# Substitutions in a minibinder against a DinB family protein

The target was a DinB family protein from a Gemmatimonadota bacterium.

Target sequence: MDLLARLAAIEVRRQALLARVGEMDPAALARRPPDGGWSLLEVIEHLVLVEEVVLGAPDRPPYEHPPRRTLGNRLRYLMVMGVLRFGIDVRAPSRRMVPAGDADLAALRQRWDRNQAWFRAHLADLDPSGARRAVFRHPVSGPIDAHQAVTMLGAHLARHDGQVQRLLDAATAHAGAP

Starting binder sequence: SKSEFAQFMKAMYNLMADSSQSNDDEDISASAIMAIVDIMEEFAKKNGSPDAEEFVELFEEAIEEDDEEDEDQ

Structure prediction before any mutation:
Amino acid sequence: MDLLARLAAIEVRRQALLARVGEMDPAALARRPPDGGWSLLEVIEHLVLVEEVVLGAPDRPPYEHPPRRTLGNRLRYLMVMGVLRFGIDVRAPSRRMVPAGDADLAALRQRWDRNQAWFRAHLADLDPSGARRAVFRHPVSGPIDAHQAVTMLGAHLARHDGQVQRLLDAATAHAGAP
Amino acid sequence: SKSEFAQFMKAMYNLMADSSQSNDDEDISASAIMAIVDIMEEFAKKNGSPDAEEFVELFEEAIEEDDEEDEDQ
């Protein structure tokens, strides 16, 4: 089982992102681009919210008794993965994934750190059969197991790499050219 | 073209996403999903998109695996 190694690879990328944005002025982080898209803070909030939707929260914990996955669940999961893989611009499928736009970086980092610490501990306790129980969920796919969740969250973080880089470049240009 | 593929994928995703959030469906029907996959396959062949063909093959493999499962799920 390679789930812990795969989560560690995601963690490296998460920490690299947080280190880059942690050097920025708060006003630059909150600035929306001229086209009206999300600010860097809103993108980070979105990443945290998606993780919480998938992994669960106190008001919507992981399934204790997960339903049996259907062919439809499997095909919708593949559709989500295709959207992420090919960079297709789609609406967030749940209002729970839409950033409110009023969180600061420190609060978002704390939530994100807690989510990752919880997931790491959860994966460390799994055996192969537990790793295949579909206790997590995605609004489009429905129930998903730990393998699917790790793969989807990693692909989702990667999907936003270009968006994040464009926002970082714009913030550098706004702060003043060298 | 890549722009046509992106628009097609967006439309298919939205159809599946809207259907999955319906509280009246236990799920989008298997026949509806199969029809979507058939449309995707035809699109990929007409446009010669290797990425679209690869993606459709993943769907077809999942469907074949489900049909080939005897009772072992």

All structures and changes in binding described here were predicted by computation, and none was measured.

## Ala17His, Gln21Ile and Glu54His

The binder mutant with histidine in place of Ala17, isoleucine in place of Gln21 and histidine in place of Glu54 was predicted to lose affinity relative to the parent sequence, here the starting design. His17 kept alanine's contact with target Val140 and also reached Pro93. However, Ile21 could not replace glutamine's hydrogen bond to the target's Pro93 backbone, and His54 lost glutamate's salt bridge with target Arg85. These polar losses may have outweighed the added packing, and the mutant was discarded.

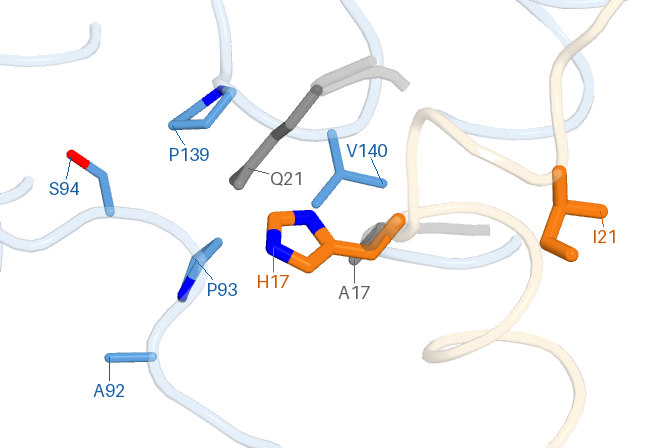
His17 and Ile21 near target Pro93 and Val140, with old side chains gray, new ones orange and target residues blue. These views use one predicted model apiece and draw its polar contacts as dashes; the discussion ignores those that don't recur across predictions.

## Tyr13Ile, Asp27Gln and Gln73Tyr

Isoleucine in place of Tyr13, glutamine in place of Asp27 and tyrosine in place of Gln73 were together predicted to reduce affinity sharply. No reliable complex emerged, so the parent sequence stayed. Its Tyr13, on helix 1, lay against target Met79, Val80, Val83, Val90 and Val140, a hydrophobic patch that isoleucine may be too short to span. The loop's Asp27 had hydrogen-bonded to target Thr70, while Gln73 had no steady contact.

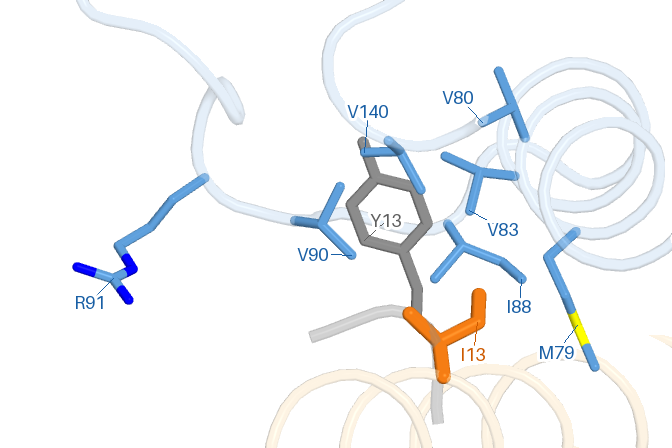
Isoleucine in place of Tyr13, near target Met79, Val83 and Val90.

## Ala17Leu, Asp51Arg and Ala62Pro

In silico, leucine in place of Ala17, arginine in place of Asp51 and proline in place of Ala62 lowered affinity greatly and were rejected. The binding mode became uncertain. Ala17 had touched target Val140, and Asp51 target Phe86. Proline lacks a backbone amide hydrogen and could have disrupted helix 3, although its effect was not isolated.

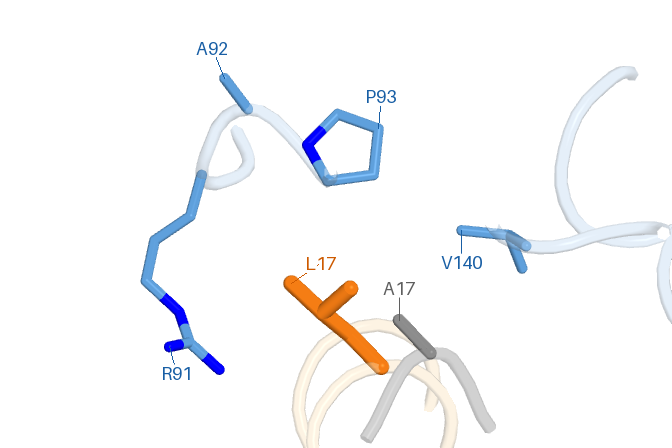
Leucine in place of Ala17, near target Pro93 and Val140.

## Ile28Leu

As a result of leucine in place of Ile28, predicted affinity was gained. This loop residue moved its packing from target Arg76 to Gly72. The binder's Asp27 also gained a hydrogen bond to that glycine's backbone, and its Met16 reached target Leu75. Leucine branches farther from the backbone than isoleucine, which perhaps let the loop settle against the surface that glycine leaves open. This mutant became the parent sequence.

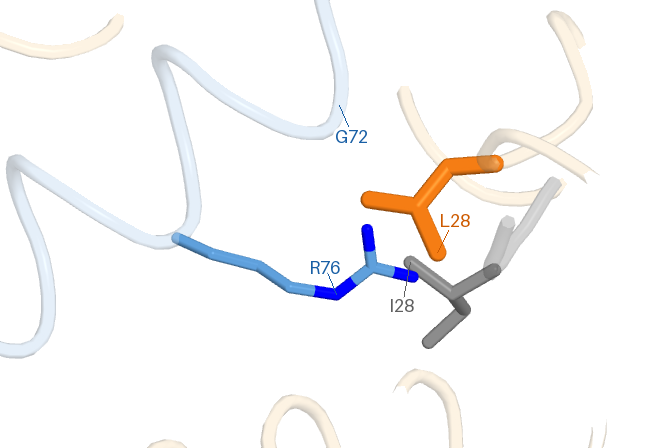
Leucine in place of Ile28, beside target Gly72 and Arg76.

## Ile63Val

Our calculations indicated that valine in place of Ile63 was about neutral toward complex formation. The shorter side chain on helix 3 still packed against target Leu75 but no longer reached Leu71, suggesting that this contact contributed little. The parent sequence kept isoleucine.

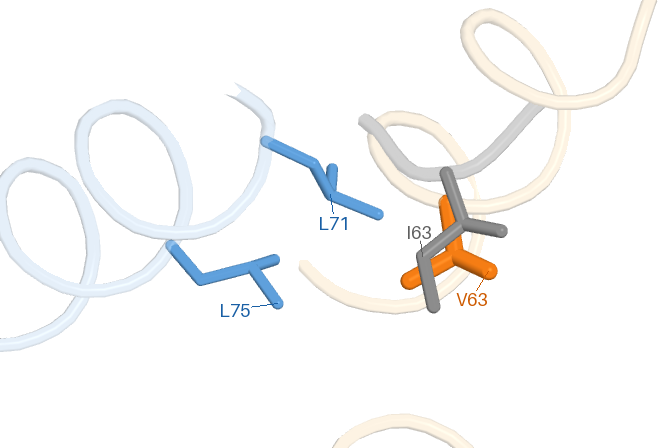
Valine in place of Ile63, near target Leu71 and Leu75.

## Phe5Val, Glu26Phe and Glu69Gln

With valine in place of Phe5, phenylalanine in place of Glu26 and glutamine in place of Glu69, predicted binding weakened greatly. The mutant could not be placed reliably and was dropped. It had given up the ring that packed against target Phe86 and the charge that paired Glu69 with target Arg68, and either loss might have mattered. Glu26 had only grazed target Arg76.

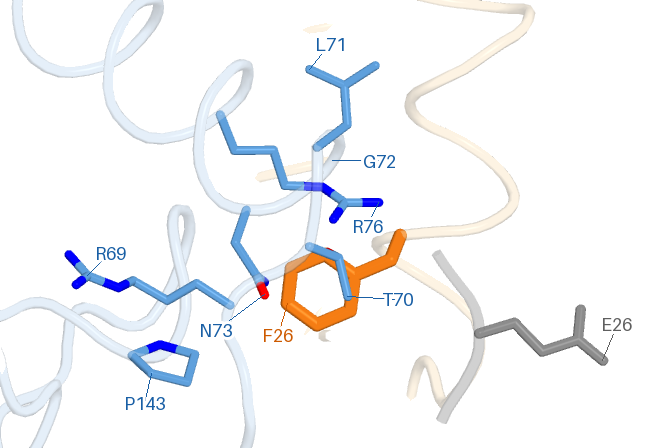
Phenylalanine in place of Glu26, overlaid on the parent complex near target Asn73 and Arg76.

## Tyr13Lys, Glu26Arg and Ala62Gln

The mutant with lysine in place of Tyr13, arginine in place of Glu26 and glutamine in place of Ala62 was expected to lose much of its affinity. It yielded no dependable structure and was set aside. In the parent arrangement, Lys13 would have brought a charge into a hydrophobic patch, and Arg26 would have sat near the like-charged target Arg76. Both were plausible penalties.

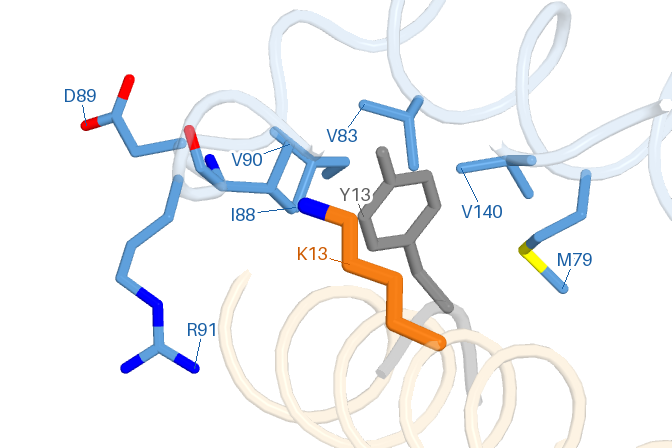
Lysine in place of Tyr13, overlaid on the parent complex near target Met79, Val83 and Val90.

## Lys10Leu, Tyr13Glu and Glu69Leu

Leucine in place of Lys10, glutamate in place of Tyr13 and leucine in place of Glu69 were predicted to reduce affinity. Glu13 only brushed target Met79, neither leucine made steady contact, and the salt bridge to target Arg68 disappeared. The binder shifted, gaining some contacts while its Met9 left target Gly82 and Ile88. Helix 1 appeared to have lost an anchor, and the parent sequence was retained.

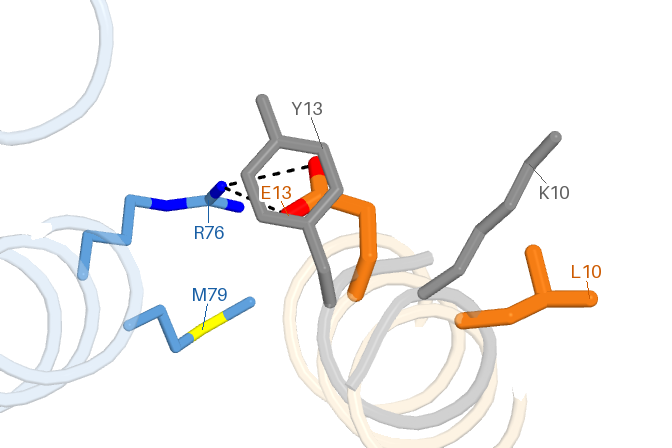
Glu13 and Leu10 with target Arg76 and Met79, the parent binder overlaid on the mutant complex.

## Tyr13Ala, Asp66Thr and Gln73Glu

In silico, alanine in place of Tyr13, threonine in place of Asp66 and glutamate in place of Gln73 lowered affinity steeply. No trustworthy arrangement was found, and none was kept. Alanine could hardly cover the tyrosine's patch, and neutral threonine could not reproduce Asp66's salt bridge with target Arg74, so both changes were suspects.

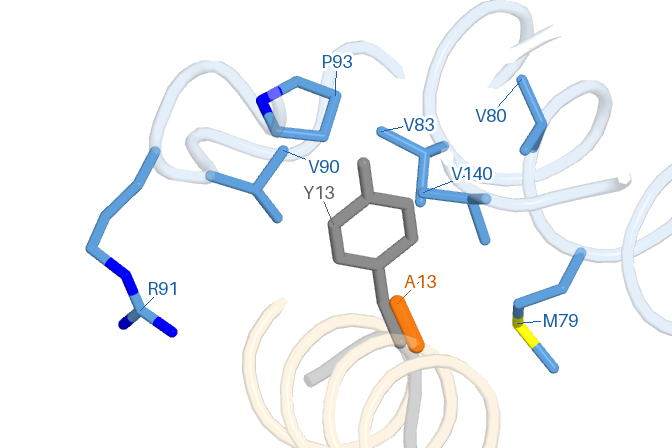
Alanine in place of Tyr13, near target Met79, Val83, Val90 and Val140.

## Ser20Arg, Glu26Asp and Gln73Arg

With arginine in place of Ser20, aspartate in place of Glu26 and arginine in place of Gln73, predicted affinity was essentially neither gained nor lost. Like serine, Arg20 packed against target Arg76 and hydrogen-bonded to the Pro139 backbone. The backbone of Asp26 gained a hydrogen bond to target Arg76, while Asp27 lost its bond to target Gly72, perhaps an even trade. Arg73 found no steady partner. The parent sequence stood.

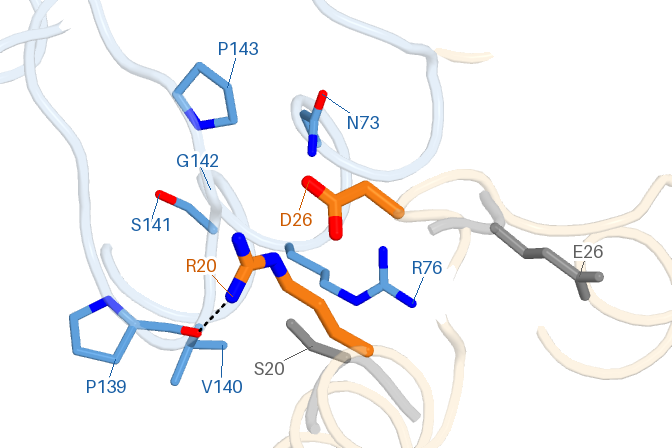
Arg20 and Asp26 near target Arg76, Pro139 and Val140.

## Phe55Leu, Phe59Val and Ala62Leu

Our calculations indicated that leucine in place of Phe55, valine in place of Phe59 and leucine in place of Ala62 strongly disfavored complex formation. The two rings on helix 3 had together covered target Leu75, Leu78, Met79, Gly82 and Phe86. Leu55 reached only Phe86 on that surface, and Val59 only Leu78. Leu62 added packing against target Arg74 and Leu78, apparently too little to compensate, and the mutant was rejected.

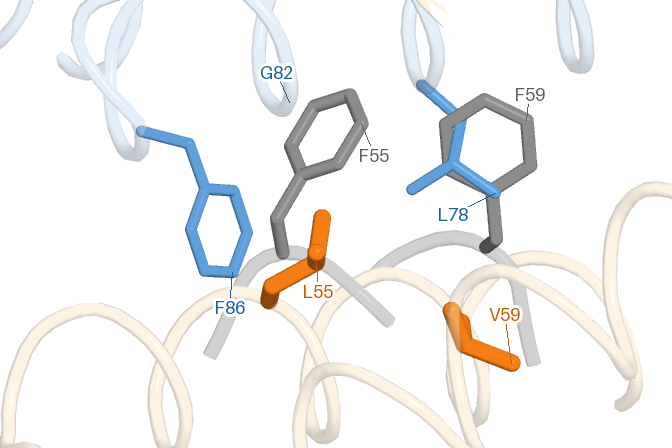
Leu55 and Val59 with target Leu78, Gly82 and Phe86, the parent binder overlaid on the mutant complex.

## Lys45Val

When valine was put in place of Lys45, predicted binding weakened, so lysine stayed. Neither residue on helix 2 touched the target steadily, and the contacts did not explain the result. Valine's poorer helix propensity or the lost charge might have contributed.

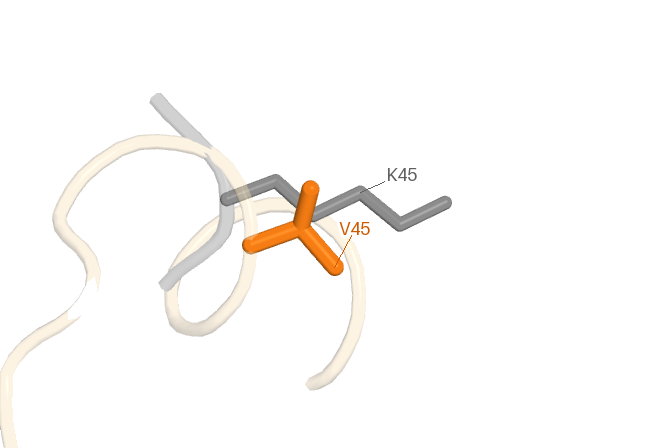
Valine in place of Lys45, with no target residue close enough to be drawn.

## Tyr13Ser, Ser20Asn and Phe55Tyr

The mutant with serine in place of Tyr13, asparagine in place of Ser20 and tyrosine in place of Phe55 was predicted to lose affinity. Ser13 scarcely reached target Met79, and Asn20 lost the hydrogen bond to target Pro139. Tyr55 kept most of phenylalanine's packing and hydrogen-bonded to the target's Leu78 backbone. The losses along helix 1 probably dominated, and the mutant was not adopted.

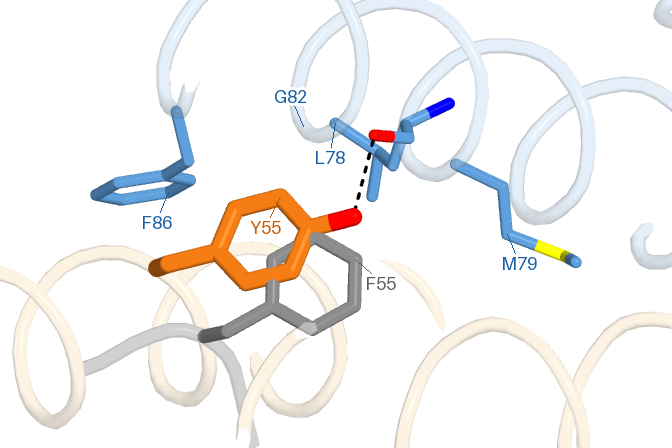
Tyrosine in place of Phe55, near target Leu78, Gly82 and Phe86.

## Tyr13Glu, Leu28Tyr and Leu58Phe

Glutamate in place of Tyr13, tyrosine in place of Leu28 and phenylalanine in place of Leu58 were predicted to reduce affinity severely. No credible complex formed, and the parent sequence remained. The earlier Glu13 mutant had still docked, so the accompanying substitutions probably mattered too. The new rings may have crowded target Gly72 and Leu78, respectively.

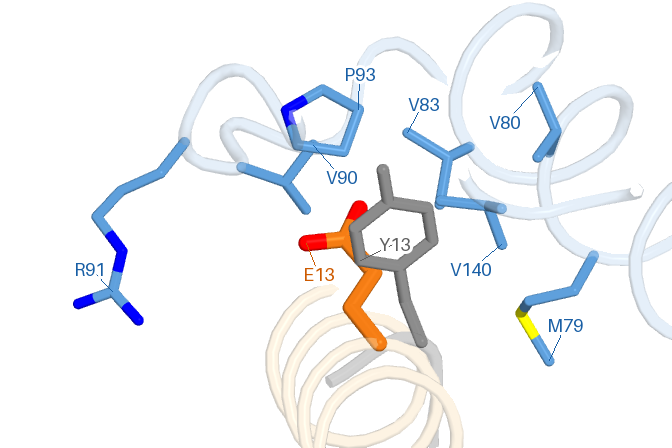
Glutamate in place of Tyr13, overlaid on the parent complex near target Met79, Val83 and Val90.

## Asp27Gln, Asp51Glu and Phe55Met

In silico, glutamine in place of Asp27, glutamate in place of Asp51 and methionine in place of Phe55 raised affinity greatly. Gln27 packed against target Thr70 without aspartate's hydrogen bonds, and Glu51 kept the contact with target Phe86. Met55 held target Gly82 and Phe86 but released Leu78 and Met79.

These contacts did not explain the gain, and no substitution could be credited alone. Flexible methionine may have fitted the shallow surface over the glycine better than a rigid ring or a shorter leucine. This mutant became the parent sequence.

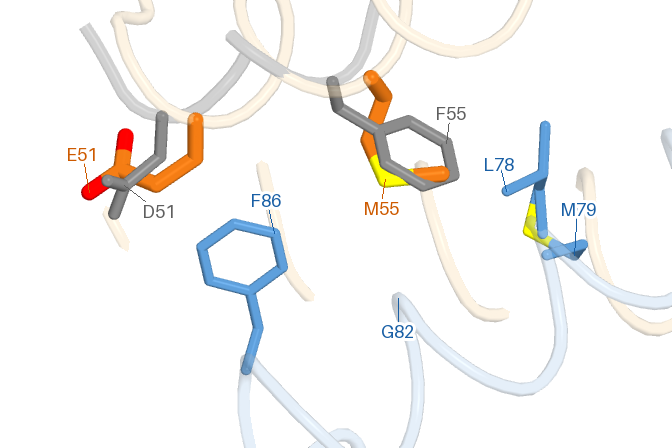
Met55 and Glu51 near target Gly82 and Phe86.

## Met12Ser, Met55Phe and Phe59Met

As a result of serine in place of Met12, phenylalanine in place of Met55 and methionine in place of Phe59, much predicted affinity was lost. Ser12 all but lost methionine's contact with target Met79. Phe55 regained target Leu78, and Met59 kept target Leu75 and Leu78. Contacts along helix 1 rearranged, with Met16 leaving target Leu75 and Ser20 no longer packing against target Arg76. Touching the same residues from helix 3 was apparently insufficient, and the mutant was discarded.

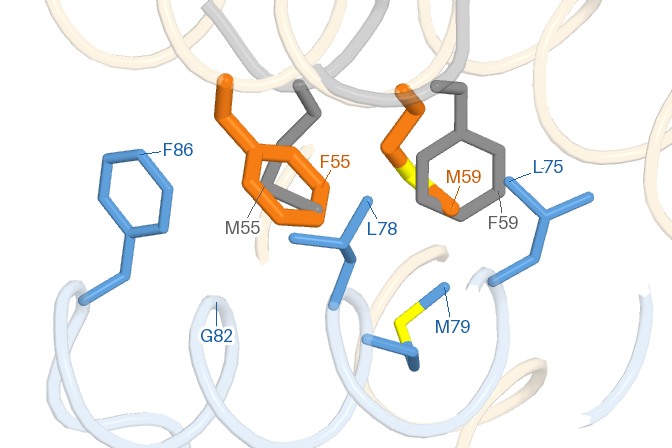
Phe55 and Met59 near target Leu75, Leu78, Gly82 and Phe86.

## Phe5Leu, Met55Phe and Phe59Met

Our calculations indicated that leucine in place of Phe5, phenylalanine in place of Met55 and methionine in place of Phe59 strongly disfavored complex formation. The binder had no well-defined position, and the parent sequence stayed. The helix 3 pair shared with the previous mutant was a likely liability, although removing Phe5's ring from target Phe86 and Ile88 could also have hurt.

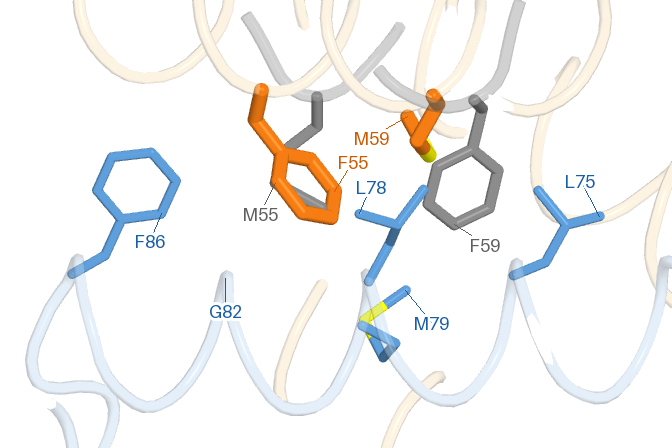
Phe55 and Met59 with target Leu75, Leu78, Met79 and Phe86.

## Met12Phe, Glu51Trp and Phe59Val

With phenylalanine in place of Met12, tryptophan in place of Glu51 and valine in place of Phe59, predicted binding weakened drastically. The complex could not be modelled with confidence, and the mutant was dropped. Valine again removed bulk facing target Leu75 and Leu78, while the new rings might have crowded target Met79 and Phe86.

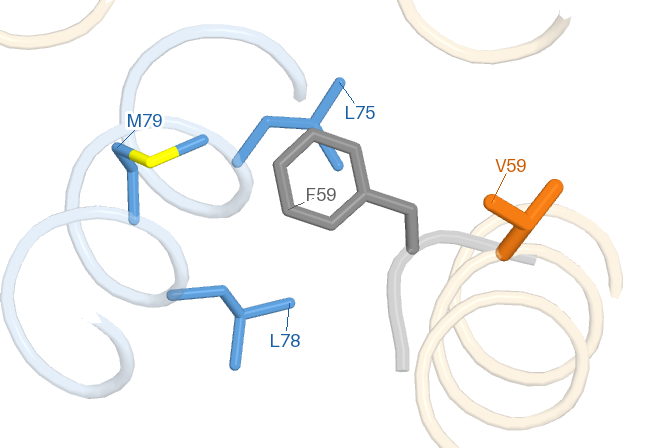
Valine in place of Phe59, overlaid on the parent complex near target Leu75, Leu78 and Met79.

## The final design and what the predictions favored

The best design carried glutamine in place of Asp27, leucine in place of Ile28, glutamate in place of Asp51 and methionine in place of Phe55. Its interface was confidently modelled, and its predicted binding was far better than that of the starting design.

Final binder sequence: SKSEFAQFMKAMYNLMADSSQSNDDEQLSASAIMAIVDIMEEFAKKNGSPEAEEMVELFEEAIEEDDEEDEDQ

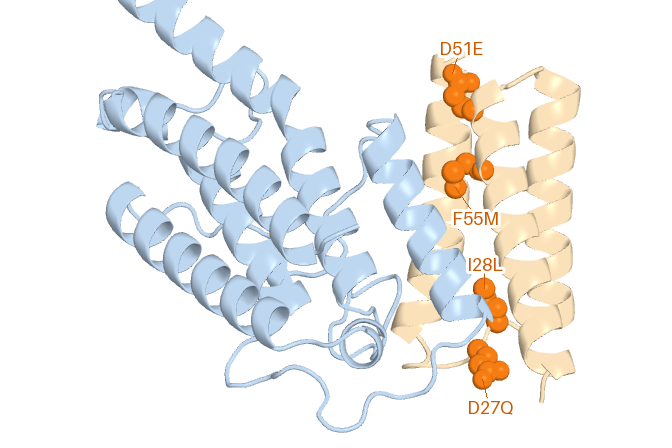
The final complex, with the target pale blue, the binder pale orange and side chains that differ from the start as orange spheres.

The predictions favored broad hydrophobic coverage of the target helix from Leu71 to Phe86. On binder helix 1, Tyr13 spanned target Met79, Val83, Val90 and Val140, supported by Phe5 and by methionines 9, 12 and 16. On helix 3, Phe59 covered target Leu75 and Leu78. Every mutant that replaced Phe5, Tyr13 or Phe59 fared worse, although all carried other substitutions too.

Near the target's glycines, shape seemed to matter more than size. Leucine at binder position 28 was the only improvement isolated, while Met55 was favored in combination with Gln27 and Glu51. Polar partners lined the edges: binder Ser20 and Gln21 hydrogen-bonded to the target backbone, Glu54 paired with target Arg85, and Glu65 and Asp66 paired with target Arg74.

The predictions argued against small or charged residues at binder position 13, shrinking the phenylalanines at 5 and 59, and stripping away these polar partners. Valine at 45 was also disfavored, even though it made no steady contact with the target.